The target is a DUF3168 domain-containing protein from Bacillaceae.

Target sequence: MIKQENKLAADLEGSFDLPVFVDEASEDELPADNNYFLIVYGDLFQTNTEGNLSQEVYVVFISEDNPQIESQSIDIVTLGVRVSGFVFSRSIKERIQKGETDDFFNRVTFIFRRLLKHER

Starting binder sequence: RRRVYSLLRVRVGDETYTFLIFYQRGNVSATALPRDSRVLSAREAPDGIVRIRVRIGDDYYLFTLQREGNRFRLVSVERVRQ

The two are predicted to dock like this:
Amino acid sequence: MIKQENKLAADLEGSFDLPVFVDEASEDELPADNNYFLIVYGDLFQTNTEGNLSQEVYVVFISEDNPQIESQSIDIVTLGVRVSGFVFSRSIKERIQKGETDDFFNRVTFIFRRLLKHER
Amino acid sequence: RRRVYSLLRVRVGDETYTFLIFYQRGNVSATALPRDSRVLSAREAPDGIVRIRVRIGDDYYLFTLQREGNRFRLVSVERVRQ
């Protein structure tokens, strides 16, 4: 049995030693230090080739005061493209204010597309 | 049981635009996923109304959402001036 989405989560958790949430995360489950991954799978849609499906996959990396964020971003993309059928599109880097404080955290959203072949 | 994100899809003209809406520790923020769009601001009012200002191409929009538990319902999309 092959479980492609479990490989990405497992690789991220293993490489970064951080929590990885797949599709579901409640606010009370989040680590207090704001260092974690969220993987969001978009809808499936049909490509030009009959029998092939495509899906956007968003890897959201939350970190605080992270001087290694640029090198880690490269590692995240590298891990993502090793998953069969994944192609990296782009990343969106944002600094997000924590409530009404002067404190911020980083949110980097990595956008992948994955090709899923229809099994006969 | 409050989720930290929702996917929101909004049809504007002939195009569908996708956003990730994040909610953490009482704060709302959003990320526009298509290249030709950008979230300018996201604000939550006390009554669970969330207003997101978005630039799509050369146009500006105000998305008004109603929070319903851990999901958002699109109330309106208004084309606005800068």
């Amino acid at each position: 049995m092959i479980k492609q989405e479990n490989k990405l989560a497992a690789d991220l958790e293993g490489s970064f030693d951080l929590p990885v949430f797949v599709d579901e995360a409640s606010e009370d489950e989040l680590p207090a230090d704001n260092n974690y991954f969220l993987i969001v799978y978009g809808d499936l849609f049909q490509t030009n080739t009959e029998g092939n499906l495509s899906q956007e996959v968003y890897v959201v990396f939350i970190s605080e005061d992270n001087p290694q964020i640029e090198s880690q971003s490269i590692d995240i993309v590298t891990l993502g493209v090793r998953v069969s059928g994944f192609v990296f599109s782009r990343s969106i880097k944002e600094r997000i204010q924590k409530g009404e404080t002067d404190d911020f955290f980083n949110r980097v959203t990595f956008i992948f597309r994955r090709l899923l072949k229809h099994e006969r | 049981r409050r989720r930290v994100y929702s996917l929101l899809r909004v049809r504007v003209g002939d195009e569908t635009y996708t956003f990730l809406i994040f909610y953490q520790r009482g704060n709302v923020s959003a990320t526009a996923l298509p290249r030709d769009s950008r979230v300018l601001s996201a604000r939550e009012a006390p009554d669970g109304i969330v207003r997101i200002r978005v630039r799509i191409g050369d146009d500006y929009y105000l998305f008004t959402l109603q929070r319903e538990g851990n999901r958002f319902r699109l109330v309106s999309v208004e084309r606005v001036r800068q």

All structures and binding outcomes here are computer predictions, not measurements.

Does p.Asn27Arg/p.Arg35Ile strengthen the binder's predicted hold on the target? No, predicted binding gets weaker, so the starting design remains the reference. Binder Arg27 reaches target Gly99 and hydrogen-bonds to its backbone, where Asn27 only grazed it. Ile35 still lies against target Arg90, without the like-charge pairing of Arg35. Both changes look helpful, so the contacts do not explain the loss.

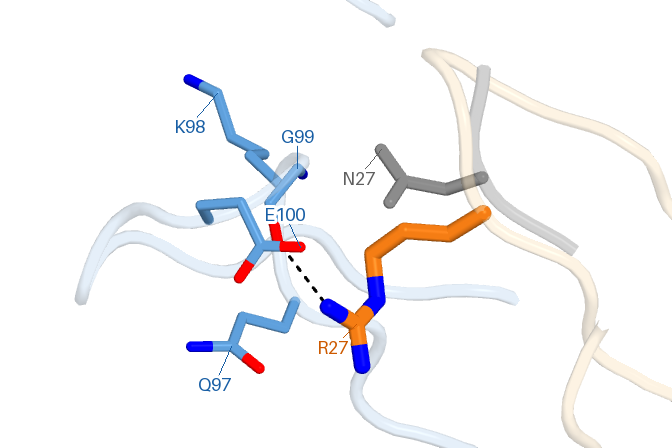
The p.Asn27Arg replacement near target Gly99, with the old side chain gray, the new one orange and target residues blue. These views use one predicted model apiece and draw its polar contacts as dashes; some don't hold up in repeat predictions, and the text doesn't count them.

If we swap in p.Leu7Met/p.Leu33Phe, is the binder predicted to hold on any differently? Not really, and the reference stands. Binder position 7 shifts from target Val40 to Tyr58. Phe33 keeps the contacts of Leu33 with target Tyr58 and Ile111 and adds Ile92 and Thr109, but loses a backbone hydrogen bond to Arg90. This largely nonpolar surface seems to accept alternative hydrophobic side chains.

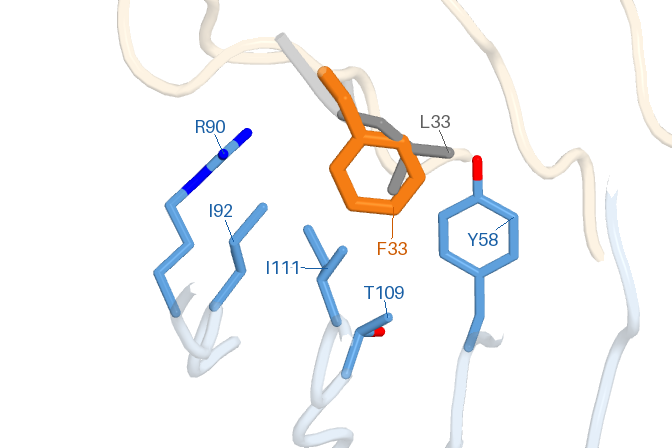
The p.Leu33Phe replacement with target Tyr58, Ile92 and Ile111.

True or false: p.Val4Lys strengthens predicted binding. False; it weakens, and the replacement is dropped. Binder Val4 nestles against target Ala25, Ser26, Glu27 and Leu30, forming a backbone hydrogen bond with Ala25. With lysine, the binder cannot be placed reliably. Despite the acidic neighborhood, this spot probably suits a compact nonpolar side chain better than a long, charged one.

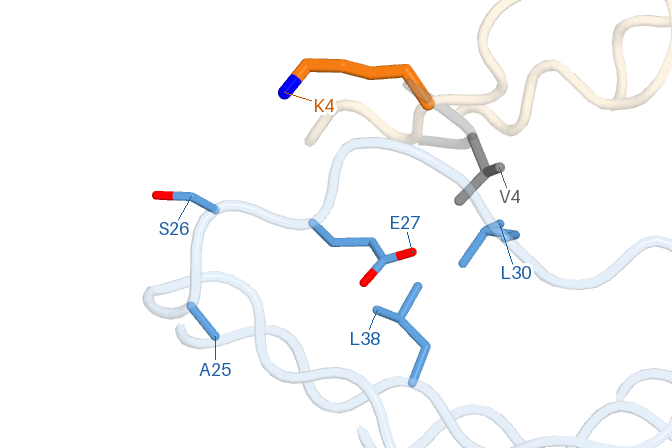
The p.Val4Lys replacement with target Ala25, Glu27 and Leu30.

Would you keep the p.Ser29Asn variant or drop it? Drop it; predicted binding suffers. On the binder's third strand, serine and asparagine both hydrogen-bond to target Arg107. The contacts offer no clear cause, though the smaller serine may fit better.

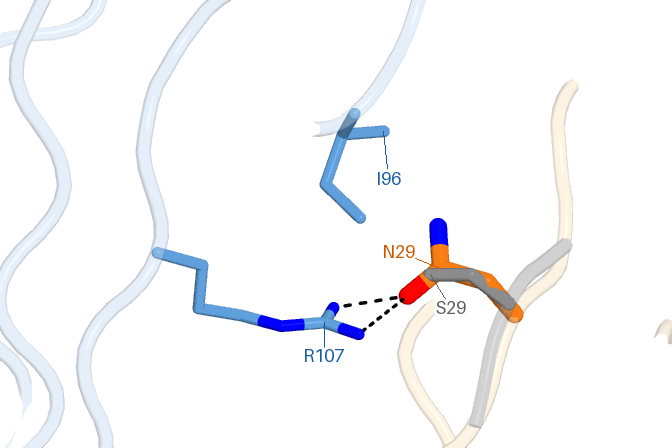
The p.Ser29Asn replacement with target Ile96 and Arg107.

Does p.Ser29Glu/p.Ala30Asp/p.Thr31Gly tighten the modelled complex? No, predicted binding gets much weaker, and the set is discarded. Binder Ser29 and Thr31 both hydrogen-bond to target Arg107, and Thr31 also bonds to Glu94 and rests on Ile92; Ala30 makes only glancing contact. The variant has no dependable bound position. Glycine removes threonine's hydroxyl and methyl groups, and the new acids may repel target Glu94, but their separate effects are unknown.

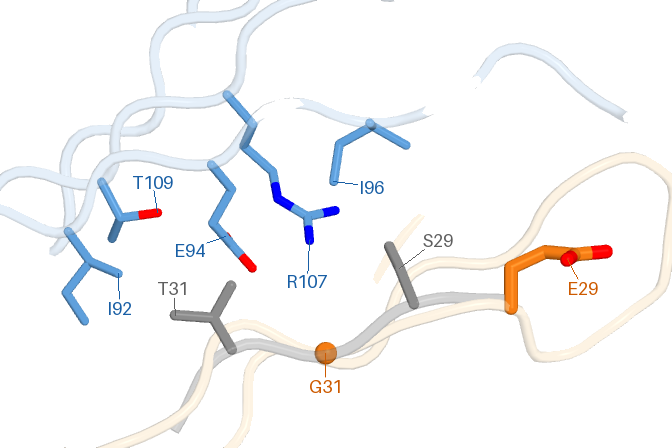
The p.Thr31Gly and p.Ser29Glu replacements with target Ile92, Glu94 and Arg107.

With p.Leu20Gln/p.Leu33Gln/p.Pro34Trp swapped in, does the predicted hold change? Yes, the binder is expected to lose much of it, and the reference stays. Both binder leucines lean on target Tyr58, with Leu33 also meeting Ile111, while Pro34 skims Arg90. Afterward, the model cannot settle on a bound arrangement. Polar glutamines probably cover this hydrophobic patch poorly, though the bulky tryptophan could also be responsible.

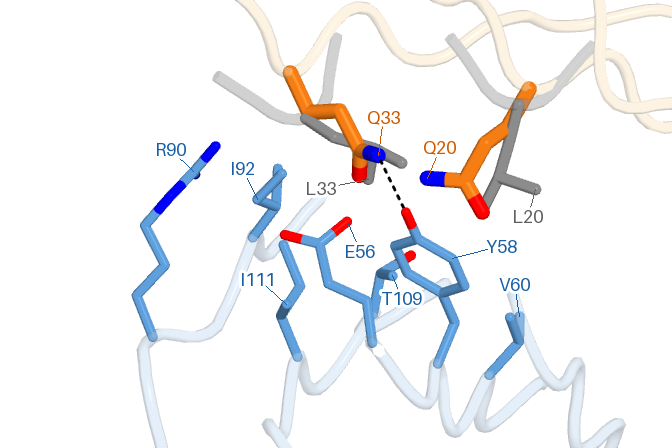
The p.Leu33Gln and p.Leu20Gln replacements with target Tyr58 and Ile111.

True or false: p.Asn27Arg/p.Pro34Asn/p.Asp36Gly improves modelled binding. True, it improves, and this design becomes the reference. Binder Arg27 lies against target Gly99, which Asn27 scarcely reached. Position 34 still only brushes target Arg90, and position 36 has no lasting contact before or after. Arginine's reach or a more flexible binder loop may help, but neither is isolated. Since Arg27 also featured in the first trial's loss, it is no guarantee of a gain.

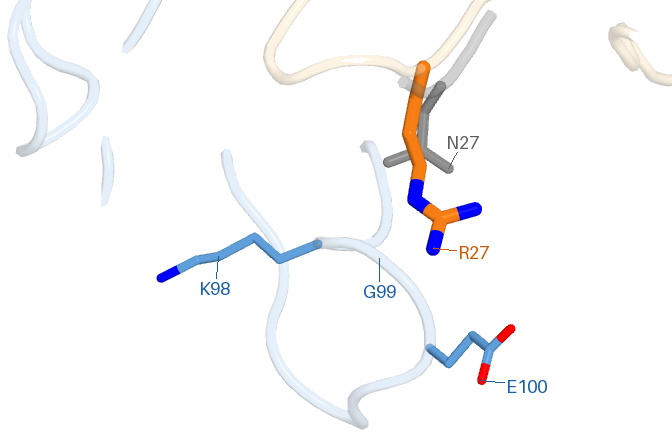
The p.Asn27Arg replacement with target Lys98, Gly99 and Glu100.

Is p.Asn34Gln one to keep or to drop? Either way; predicted binding hardly shifts, so Asn34 stays. The longer amide in this binder loop grazes target Glu56 as well as Arg90, apparently too lightly to matter.

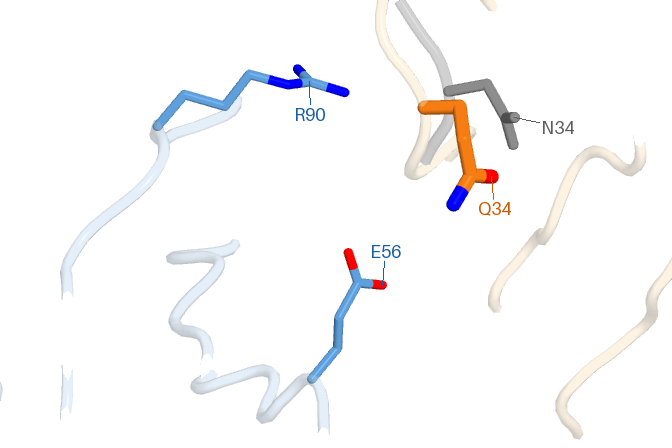
The p.Asn34Gln replacement with target Glu56 and Arg90.

Does p.Ala32Ile/p.Phe72Tyr strengthen the predicted hold? Yes, it does, and both replacements enter the reference. Binder Ile32 only skims target Ile92, much as alanine did, and position 72 makes no persistent contact in either form. Elsewhere, binder Phe22 gains target Leu38 as Tyr5 loses it, and new hydrogen bonds join the backbone of binder Ala30 to target Arg107 and binder Arg25 to the backbone of target Ala32. The benefit may be indirect, perhaps because isoleucine favors a strand conformation, but neither replacement is tested alone.

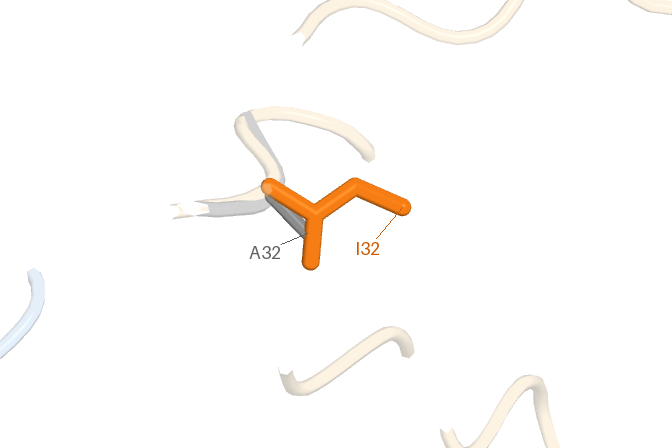
The p.Ala32Ile replacement, with no target residue close enough to draw.

If we swap in p.Arg25Leu/p.Ser29Tyr/p.Arg35Asp, is the binder expected to hold on differently? Yes, far more weakly in the prediction, so all are dropped. Binder Arg25 hydrogen-bonds to target Glu27, Pro31 and Ala32, whereas Leu25 merely rests against Lys98. Tyr29 trades serine's bond to target Arg107 for contact with Ile96 and Phe105. Asp35 loses arginine's bond to target Ser89 and hardly meets Arg90, despite their opposite charges. Binder Arg3 also loses its salt bridge to target Glu24. The new nonpolar contacts seem a poor substitute for the polar ones.

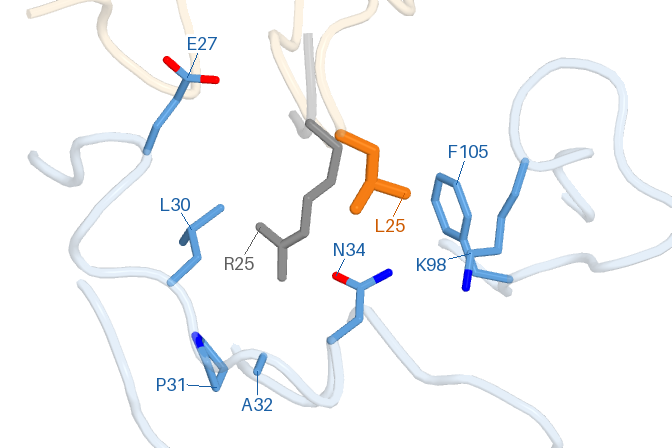
The p.Arg25Leu replacement with target Glu27, Pro31, Ala32 and Lys98.

True or false: p.Arg3His/p.Tyr23Phe strengthens computed binding. False; it is essentially unchanged, and so is the reference. Binder His3 touches target Glu24 without arginine's salt bridge, and Phe23 lies against target Glu27 as tyrosine did. That bridge and the tyrosine hydroxyl appear dispensable, although a new hydrogen bond from binder Gln24 to target Arg107 may compensate.

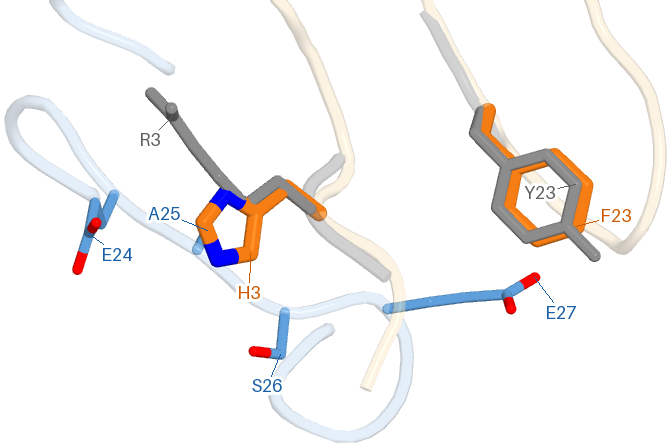
The p.Arg3His and p.Tyr23Phe replacements with target Glu24 and Glu27.

Would you keep p.Val75Leu or drop it? Either would do; predicted binding stays level, and the reference retains valine. Neither side chain at this position on the binder's seventh strand is in regular contact with the target, which probably explains the indifference.

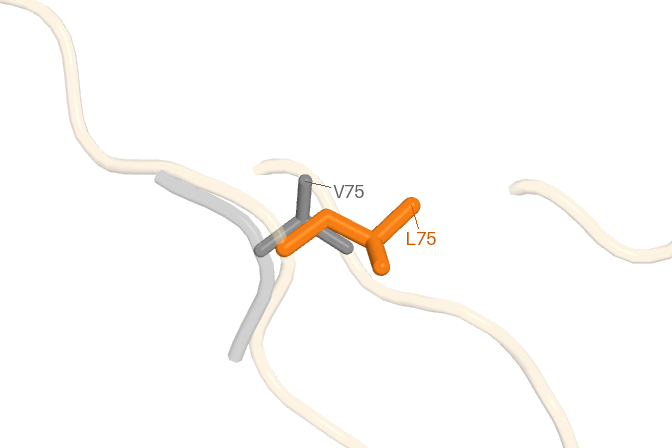
The p.Val75Leu replacement, with no target residue near enough to show.

Does p.Asn34Trp strengthen modelled binding? No, it gets much weaker, and Asn34 remains. Both binder residues only brush target Arg90, so the contacts do not explain the fall. Proline, asparagine and glutamine are all tolerated here, suggesting that the large indole ring disturbs the loop. It may also have contributed to the loss alongside the two glutamines earlier.

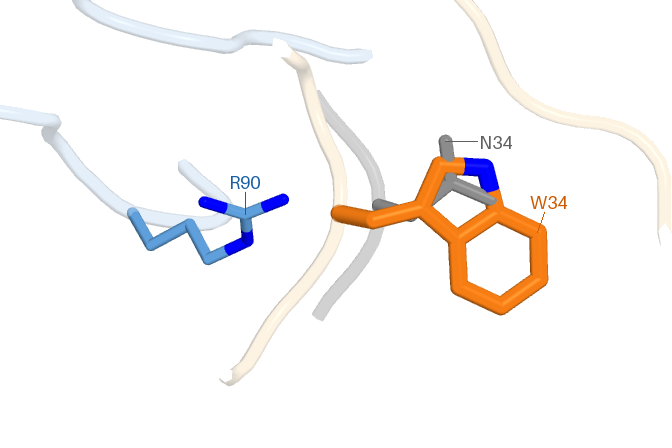
The p.Asn34Trp replacement beside target Arg90.

If we swap in p.Arg1Lys/p.Phe22Arg/p.Ala30Gly, does the predicted hold differ? Yes, it is far looser, and the variant is set aside. Binder Phe22 covers target Leu38, Val60 and Arg107; Arg22 instead meets Phe105 and brings its positive charge close to Arg107. Lys1 loses a salt bridge to target Asp28, Gly30 loses the backbone bond to Arg107, and binder Leu20 leaves target Tyr58. Putting a charge on a hydrophobic patch is a plausible cause, though not an isolated one.

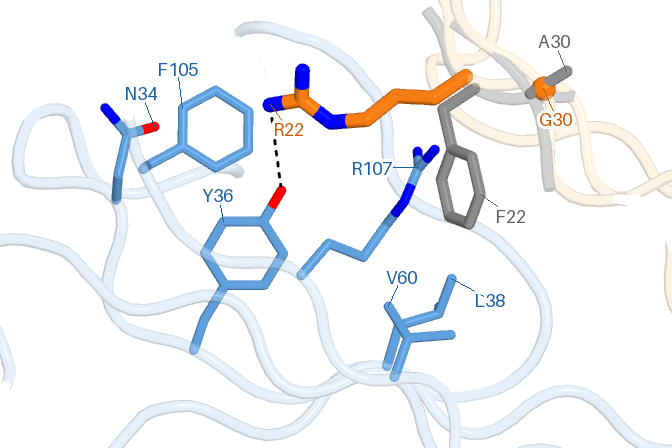
The p.Phe22Arg and p.Ala30Gly replacements with target Leu38, Val60, Phe105 and Arg107.

True or false: p.Tyr5Val strengthens predicted binding. True, binding is predicted to improve, and this becomes the reference. On the binder's first strand, Tyr5 touches target Val40, while Val5 meets both Leu38 and Val40. Neighboring binder Val4 gains contact with target Glu27. The compact, branched side chain probably sits on this nonpolar strand more snugly than the aromatic ring.

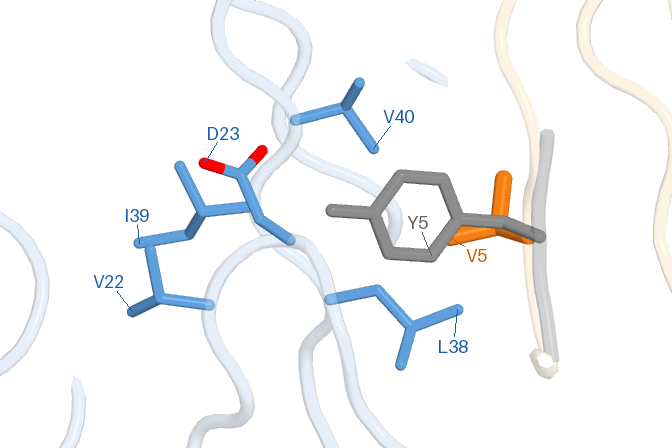
The p.Tyr5Val replacement with target Leu38 and Val40.

Should p.Val4His/p.Phe22Gly/p.Arg27Thr be kept or dropped? Drop it; predicted binding suffers badly. Binder His4 keeps the backbone bond to target Ala25 and gains a bond to Tyr36, but loses contact with Ser26, Glu27 and Leu38. Gly22 gives up the ring that covered target Leu38 and Val60, and binder Val5 and Leu20 both leave target Val40. Thr27 preserves arginine's contacts with target Gly99, so lost hydrophobic packing seems the likelier explanation.

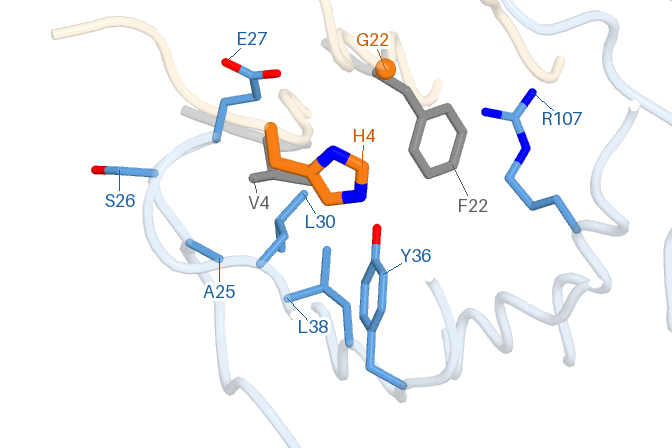
The p.Val4His and p.Phe22Gly replacements with target Ala25, Tyr36, Leu38 and Arg107.

Does p.Arg25Gln/p.Leu33Ile strengthen the predicted hold? No, it stays roughly where it was, and the reference is retained. Binder Gln25 keeps a hydrogen bond to target Asn34 but loses arginine's bonds to Glu27, Pro31, Ala32 and Asp33. Ile33 reproduces leucine's contacts with target Tyr58, Ile111 and Arg90. The lost bonds may matter little, or be offset by a new salt bridge between binder Arg27 and target Glu100.

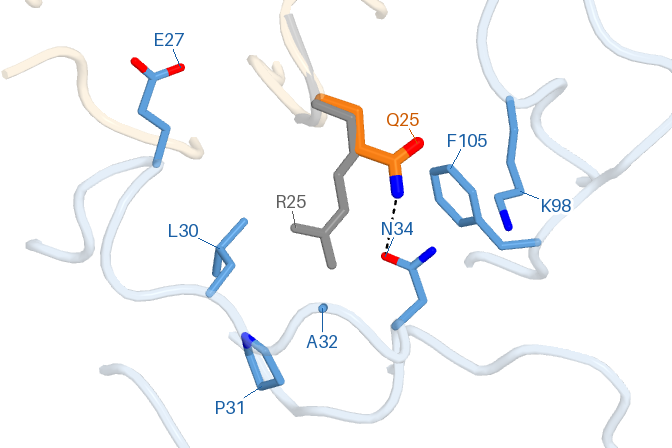
The p.Arg25Gln replacement with target Glu27, Pro31, Ala32 and Asn34.

The best design overall carries p.Tyr5Val/p.Asn27Arg/p.Ala32Ile/p.Pro34Asn/p.Asp36Gly/p.Phe72Tyr. It is predicted to bind far better than the starting design, with a confidently modelled interface.

Final binder sequence: RRRVVSLLRVRVGDETYTFLIFYQRGRVSATILNRGSRVLSAREAPDGIVRIRVRIGDDYYLFTLQREGNRYRLVSVERVRQ

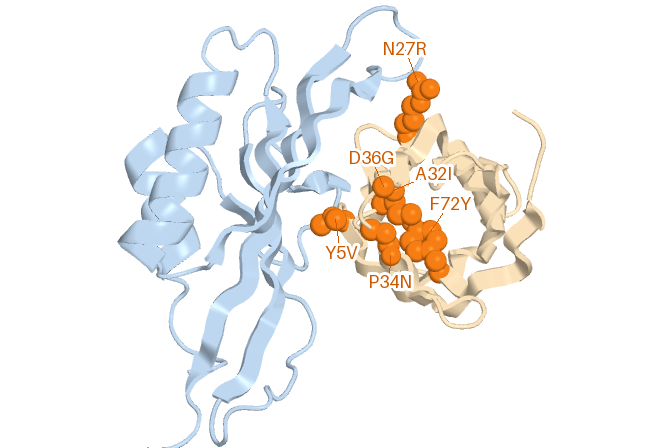
The final complex, with the target pale blue, the binder pale orange and side chains that differ from the start as orange spheres.

The predictions favor a binder that covers the target's hydrophobic strands: compact valines at binder positions 4 and 5 against target Leu30, Leu38 and Val40, Phe22 over Leu38 and Val60, and nonpolar side chains at 7, 20 and 33 around Tyr58. Alongside these, they favor small hydroxyl-bearing residues at binder positions 29 and 31, bonding to target Arg107 and Glu94, and a polar residue at 25 near target Asn34. Binder Arg27 by target Gly99 and Arg35 by target Arg90 belong to the best design, though their individual value is untested.

The predictions disfavor lysine at binder position 4, asparagine at 29 and tryptophan at 34, each harmful alone. From combined replacements, they also caution against polar, charged or glycine substitutes on the hydrophobic patch, and against stripping the hydrogen bonds to target Arg107.